# Editing a minibinder against an IS200-like transposase domain

The target was a transposase IS200-like domain-containing protein from the Bacteroidota/Chlorobiota group.

Target sequence: MEFTSHELYHVYNRGNNQQPIFYERENYLFFIKKMRRHLTNCSEVLAYCLMPNHFHWLLFVNDTEDSNSRHPLNQKIGTLFSSYTQSINKRYDRTGSLFQQKTKSIHIDSKKQAITTFFYIHQNPIRAQLVGEMADWPYSSVPDYMGKRRGTLVNKECAYSLLDLDSDSVTNKSKKDLDF

Starting binder sequence: MSKTFSNASDENVEKFIEENKEAVEEFVEEYKDAIETLSEELVAMMMSDFFWYKLGVDPNDDFAKKLLEKIKNE

All structures and outcomes here were computed, so each verdict reflects a predicted interface and not a laboratory measurement.

## Round 1: D61L

D61L was predicted to be tolerated, with no clear gain, so the starting design remained the parent sequence. Asp61, in the binder's third helix, had formed a salt bridge with target Lys104, whereas leucine only grazed target Tyr12. That bridge seemed dispensable in this setting.

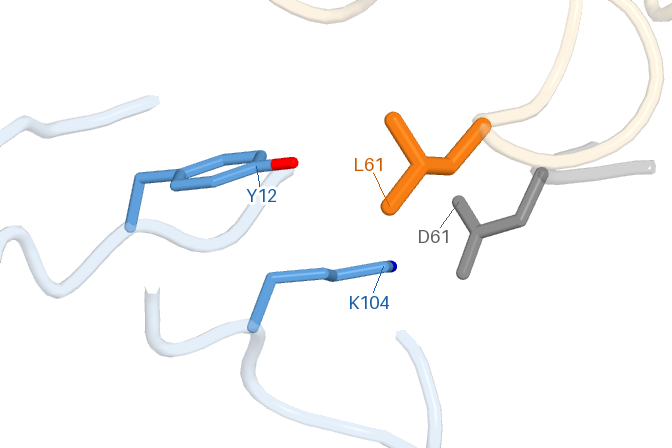
D61L beside target Tyr12 and Lys104, with the old side chain in gray, the new one in orange and target residues in blue. Each close-up shows one of several predicted models, with close polar atoms joined by dashes; a bond that most other predictions lack is treated as absent in the text.

## Round 2: Y31M and E41L

Together, Y31M and E41L scored far below the parent sequence and were discarded. In the binder's first helix, Tyr31 had rested against target Arg127 and hydrogen-bonded to it, while Glu41, in the second helix, had lain against target Ile106. Methionine lacks tyrosine's hydroxyl, but the variant could not be placed reliably, and neither edit could be blamed alone.

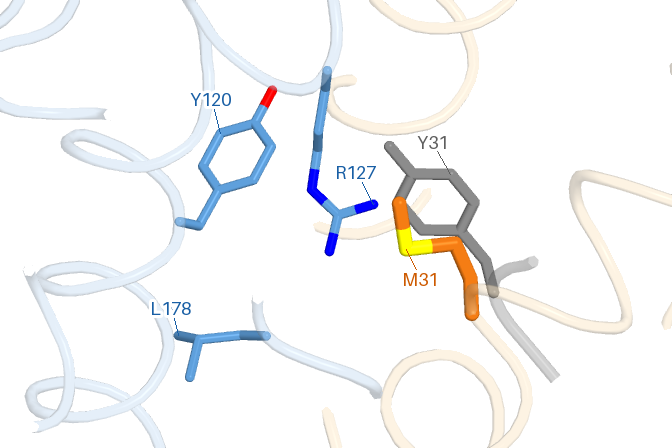
Y31M with target Tyr120, Arg127 and Leu178.

## Round 3: T37Y and W52H

With T37Y and W52H, the modelled interaction got weaker, and neither edit was kept. Tyr37, in the binder's first helix, reached target Lys112, where threonine had made no lasting contact. In the second helix, Trp52 had leaned on target Gln18 and Asn53 and hydrogen-bonded to the latter; the smaller histidine merely brushed Gln18. The binder also shifted, and its Glu30 lost a salt bridge to target Arg127. Either edit could have been responsible.

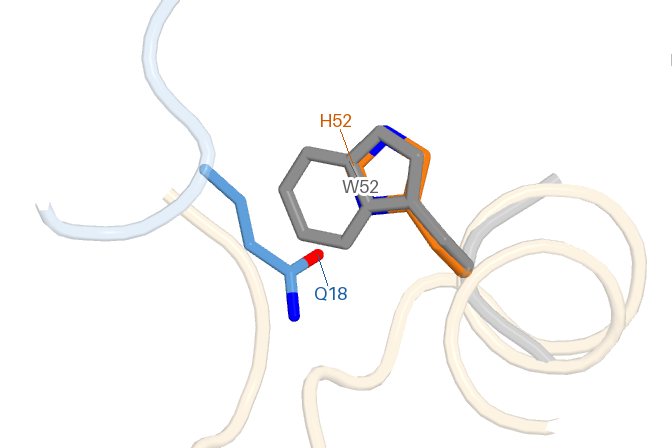
W52H near target Gln18, with the old binder superimposed on the new pose.

## Round 4: W52N

W52N scored above the parent sequence and was carried forward. Asparagine gave up tryptophan's packing and hydrogen bond, retaining only light contact with target Arg14, Gln18 and Asn53. However, binder Tyr53 now met target Met51, and binder Asp58 met target Gln18. Removing the bulky ring may have let these neighbors settle, although histidine, also smaller, had brought no benefit when paired with T37Y.

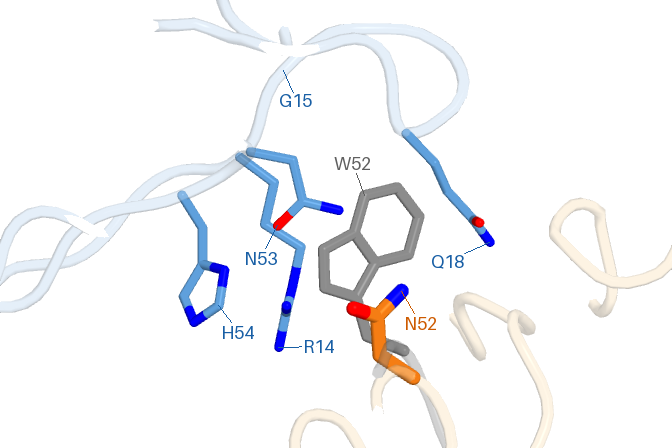
W52N among target Arg14, Gln18, Asn53 and His54.

## Round 5: K3R

Predicted affinity was essentially unchanged by K3R, which was not retained. In this loop near the binder's amino terminus, lysine and arginine both just skimmed target Gln18. Exchanging positive side chains at the periphery apparently mattered little, even though the backbone hydrogen bond from binder Gly56 to target Gln18 disappeared.

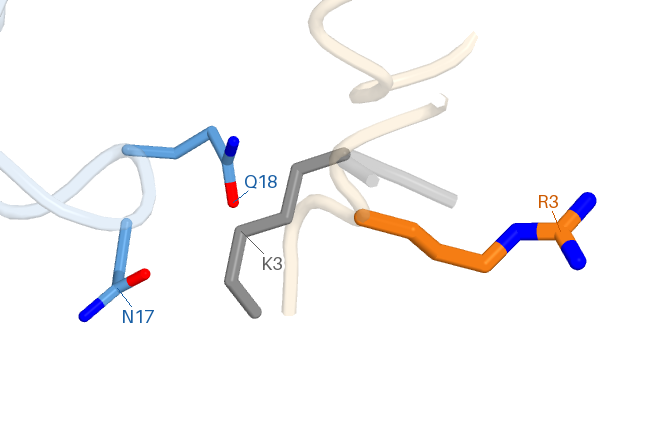
K3R near target Asn17 and Gln18.

## Round 6: D49N

D49N was predicted to be damaging and was set aside. From the binder's second helix, Asp49 had made a salt bridge with target Arg14 and hydrogen bonds with target His56 and Tyr120. Asparagine hydrogen-bonded to Arg14 and Tyr120 but lost the ion pair and the bond to His56. Because the two side chains are nearly the same size, the result suggested that the negative charge mattered.

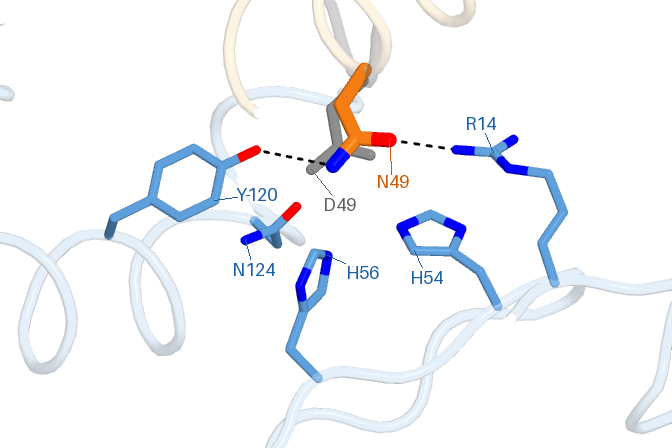
D49N with target Arg14, His56 and Tyr120.

## Round 7: E41Y

The modelled interaction became much weaker with E41Y, so the parent sequence stood. Binder Glu41 had packed against target Ile106, as glutamate can through its methylene groups. Tyrosine lost this contact and scarcely reached target Lys104, while binder Tyr31 and Met46 both parted from target Phe180. The rigid ring may have fitted poorly enough to disturb packing farther away.

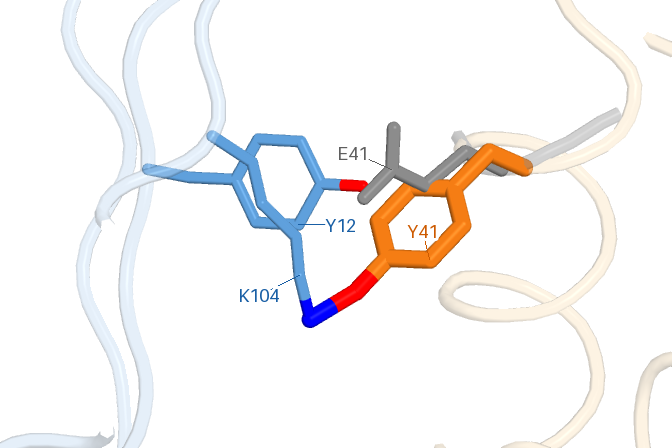
E41Y near target Tyr12 and Lys104, with the old binder superimposed on the new pose.

## Round 8: M45G

M45G scored far below the parent sequence and was dropped. Met45, in the binder's second helix, had nestled against target His10, Tyr12, His56 and Tyr120, an aromatic surface well suited to a flexible, sulfur-containing side chain. The variant had no dependable predicted pose. Glycine probably left this surface uncovered and may also have loosened the helix.

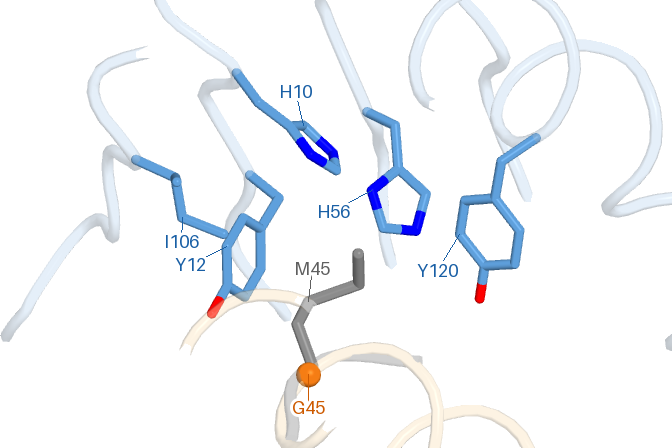
M45G among target His10, Tyr12, His56 and Tyr120, with the variant superimposed on the earlier pose.

## Round 9: A34M and V57M

Predicted affinity was higher with A34M and V57M, and both joined W52N in the parent sequence. In the binder's first helix, Ala34 had touched target Phe180; the longer methionine kept that contact and extended to target Thr116. Binder loop position 57 only grazed target Gln18, before and after.

Elsewhere, binder Thr37, Leu42 and Pro59 gained packing against target Lys112, Ile108 and Arg14, respectively, while binder Tyr31 and Met46 left Phe180 and binder Asp58 lost its salt bridge to Arg14. The added nonpolar reach of Met34 was a plausible source of the gain, but neither edit was tested alone.

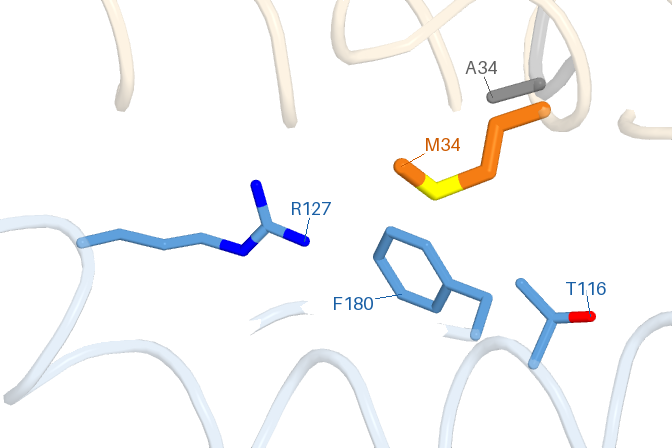
A34M with target Thr116, Arg127 and Phe180.

## Round 10: S48D

S48D was predicted to be severely damaging and was rejected. At this position in the binder's second helix, both serine and aspartate made only glancing contact with target Arg14, so the new charge earned no salt bridge. Binder Asp61 meanwhile lost the bridge to Arg14 and the hydrogen bond to target Tyr12 that it had by then acquired. Another carboxylate beside binder Asp49 may have upset an already acidic cluster.

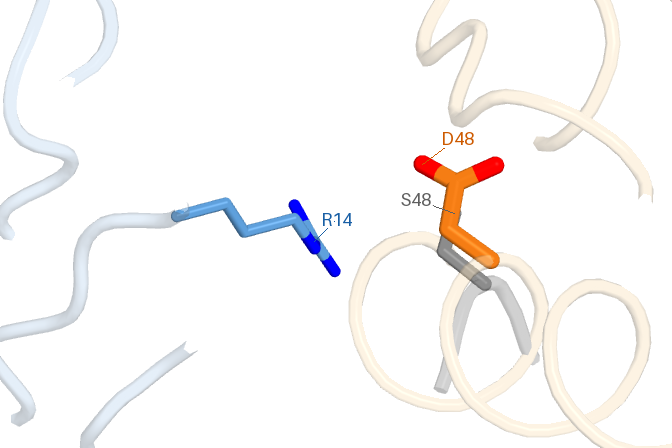
S48D beside target Arg14.

## Round 11: D58N

With D58N, predicted affinity was far lower, and aspartate was retained. In its binder loop, Asp58 had rested against target Gln18. Asparagine formed a hydrogen bond to that residue, yet binder Ser39, Leu42 and Tyr53 lost contacts with target Gln113, Ile108 and Met51, respectively. The charge may have helped orient the binder near target Arg14, but the local contacts did not explain so large a decline.

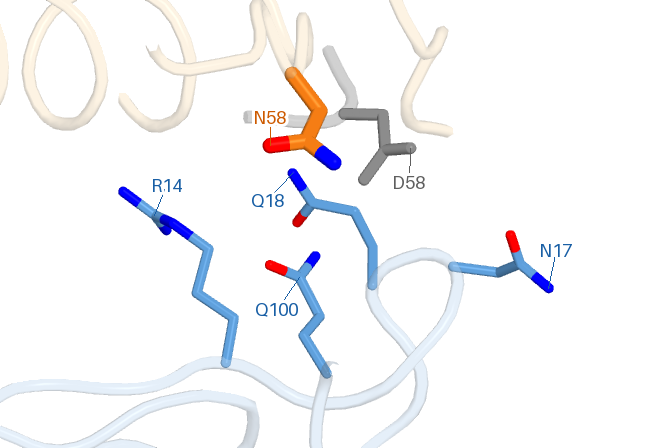
D58N with target Arg14, Asn17, Gln18 and Gln100.

## Round 12: M46F and Y53Q

Combining M46F and Y53Q, both in the binder's second helix, made the modelled interaction much weaker, and neither was adopted. Phe46 preserved methionine's contact with target Tyr120 and added target His10 and His56. Binder Tyr53 had packed against target Met51, His54, Arg127 and Ala128 and hydrogen-bonded to target His54 and Asn124; glutamine kept only Ala128. The pair alone could not show which edit was costly.

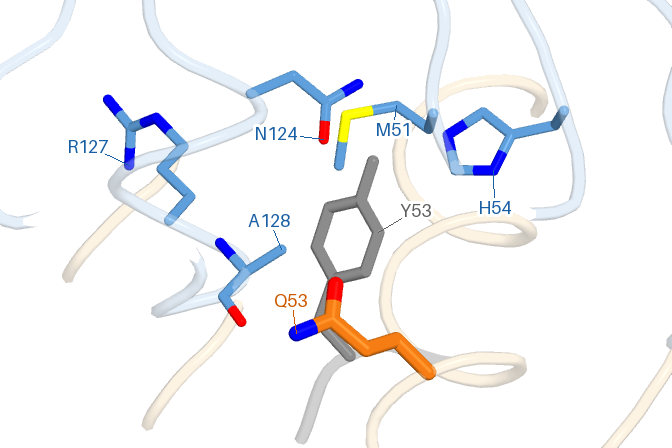
Y53Q in the double variant, with target Met51, His54, Asn124, Arg127 and Ala128.

## Round 13: Y53Q

Y53Q by itself scored far below the parent sequence, which stayed in place. Glutamine again rested only on target Ala128, so losing the tyrosine was enough for a large decline without M46F. An amide can form hydrogen bonds, but it apparently could not replace a broad ring with a hydroxyl at its tip.

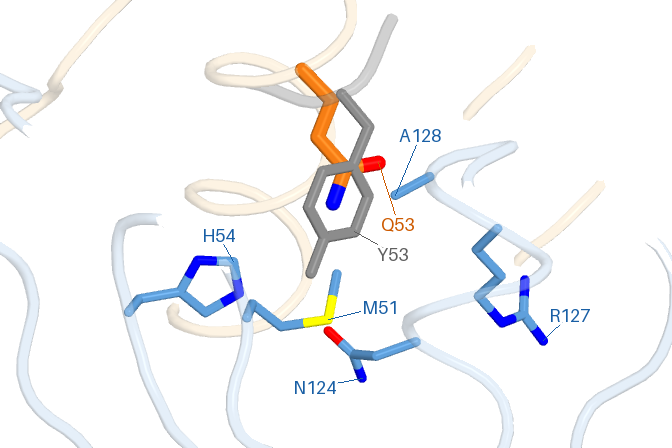
Y53Q alone, with target Met51, His54, Asn124, Arg127 and Ala128.

## Round 14: G56Y and D61Q

The pairing of G56Y and D61Q was predicted to be highly damaging and was not kept. The backbone of binder loop residue Gly56 had hydrogen-bonded to target Gln18. Binder Asp61 had hydrogen-bonded to target Tyr12 and formed salt bridges with target Arg14 and Lys104. No trustworthy pose emerged for the variant. Tyrosine may have strained a loop that relied on glycine's flexibility. The lost charge was a less certain cause, since D61L had been tolerated earlier, though Asp61 was then less engaged.

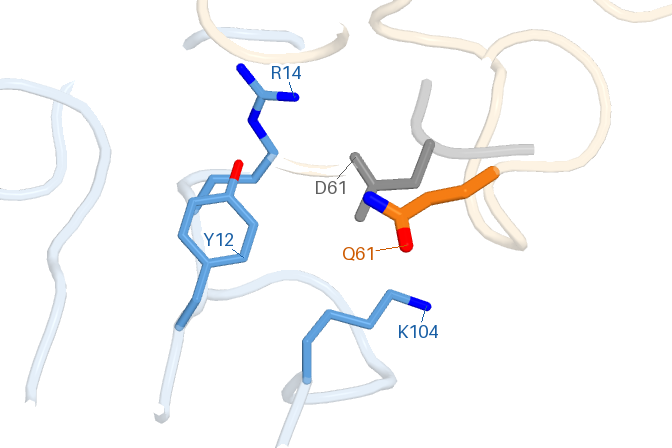
D61Q with target Tyr12, Arg14 and Lys104.

## Round 15: E41I and Y53T

E41I with Y53T gave a much lower predicted affinity, leaving the parent sequence unchanged. Binder Ile41 maintained the contact with target Ile106. Binder Thr53 lay against target Ala128 and Gln129 but lacked tyrosine's hydrogen bonds and the rest of its packing. This was consistent with a need for the long aromatic side chain, although E41I may have contributed.

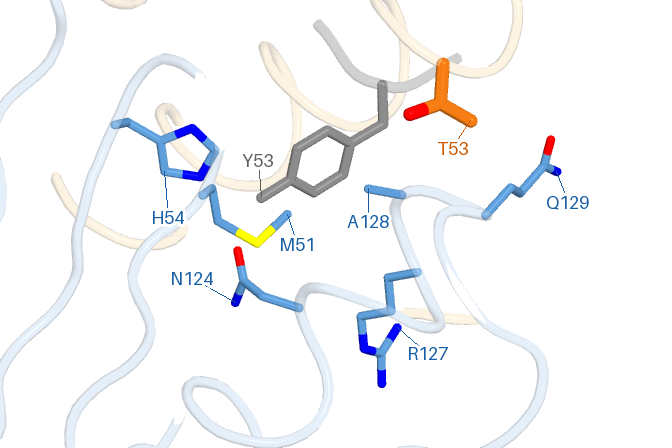
Y53T among target Met51, His54, Asn124, Arg127, Ala128 and Gln129.

## Round 16: D10K

D10K scored below the parent sequence and was not carried forward. Neither side chain made lasting target contact from this position in the binder's first helix, although binder Pro59 lost its packing and Asp61 its salt bridge with target Arg14. The charge reversal may have acted indirectly, as no direct contact accounted for the result.

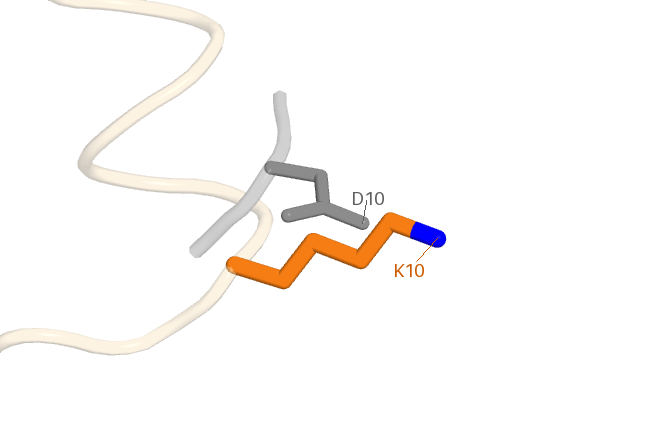
D10K, with no target residue near enough to be drawn.

## The resulting design

The best design carried A34M, W52N and V57M. It scored far above the starting binder, and its interface was predicted with confidence.

Final binder sequence: MSKTFSNASDENVEKFIEENKEAVEEFVEEYKDMIETLSEELVAMMMSDFFNYKLGMDPNDDFAKKLLEKIKNE

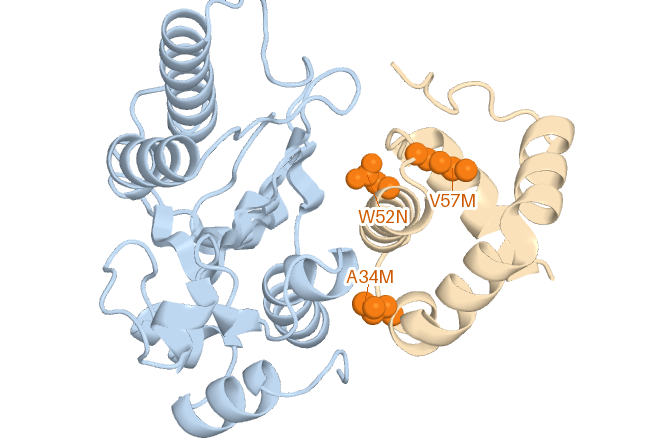
The final complex, with the target in pale blue, the binder in pale orange and the side chains changed from the start as orange spheres.

## What this target wants from a binder

The predictions favored an interface built on the binder's second helix: a flexible, nonpolar Met45 against target His10, Tyr12, His56 and Tyr120; a negatively charged Asp49 facing target Arg14; and Tyr53, offering both a ring and hydrogen bonds near target His54 and Asn124. Glutamate was preferred to tyrosine at binder position 41, and asparagine to tryptophan at 52.

Around this core, the favored binder placed Glu30 and Tyr31 against target Arg127, with Gly56 and a charged Asp58 beside target Gln18. Methionines at binder positions 34 and 57 were favored as a pair, with Met34 covering target Thr116 and Phe180.

The predictions argued against stripping the binder's side chain at 45, replacing the ring at 53 with a smaller polar group, neutralizing Asp49 or Asp58, adding an acid at 48, or reversing the charge at 10.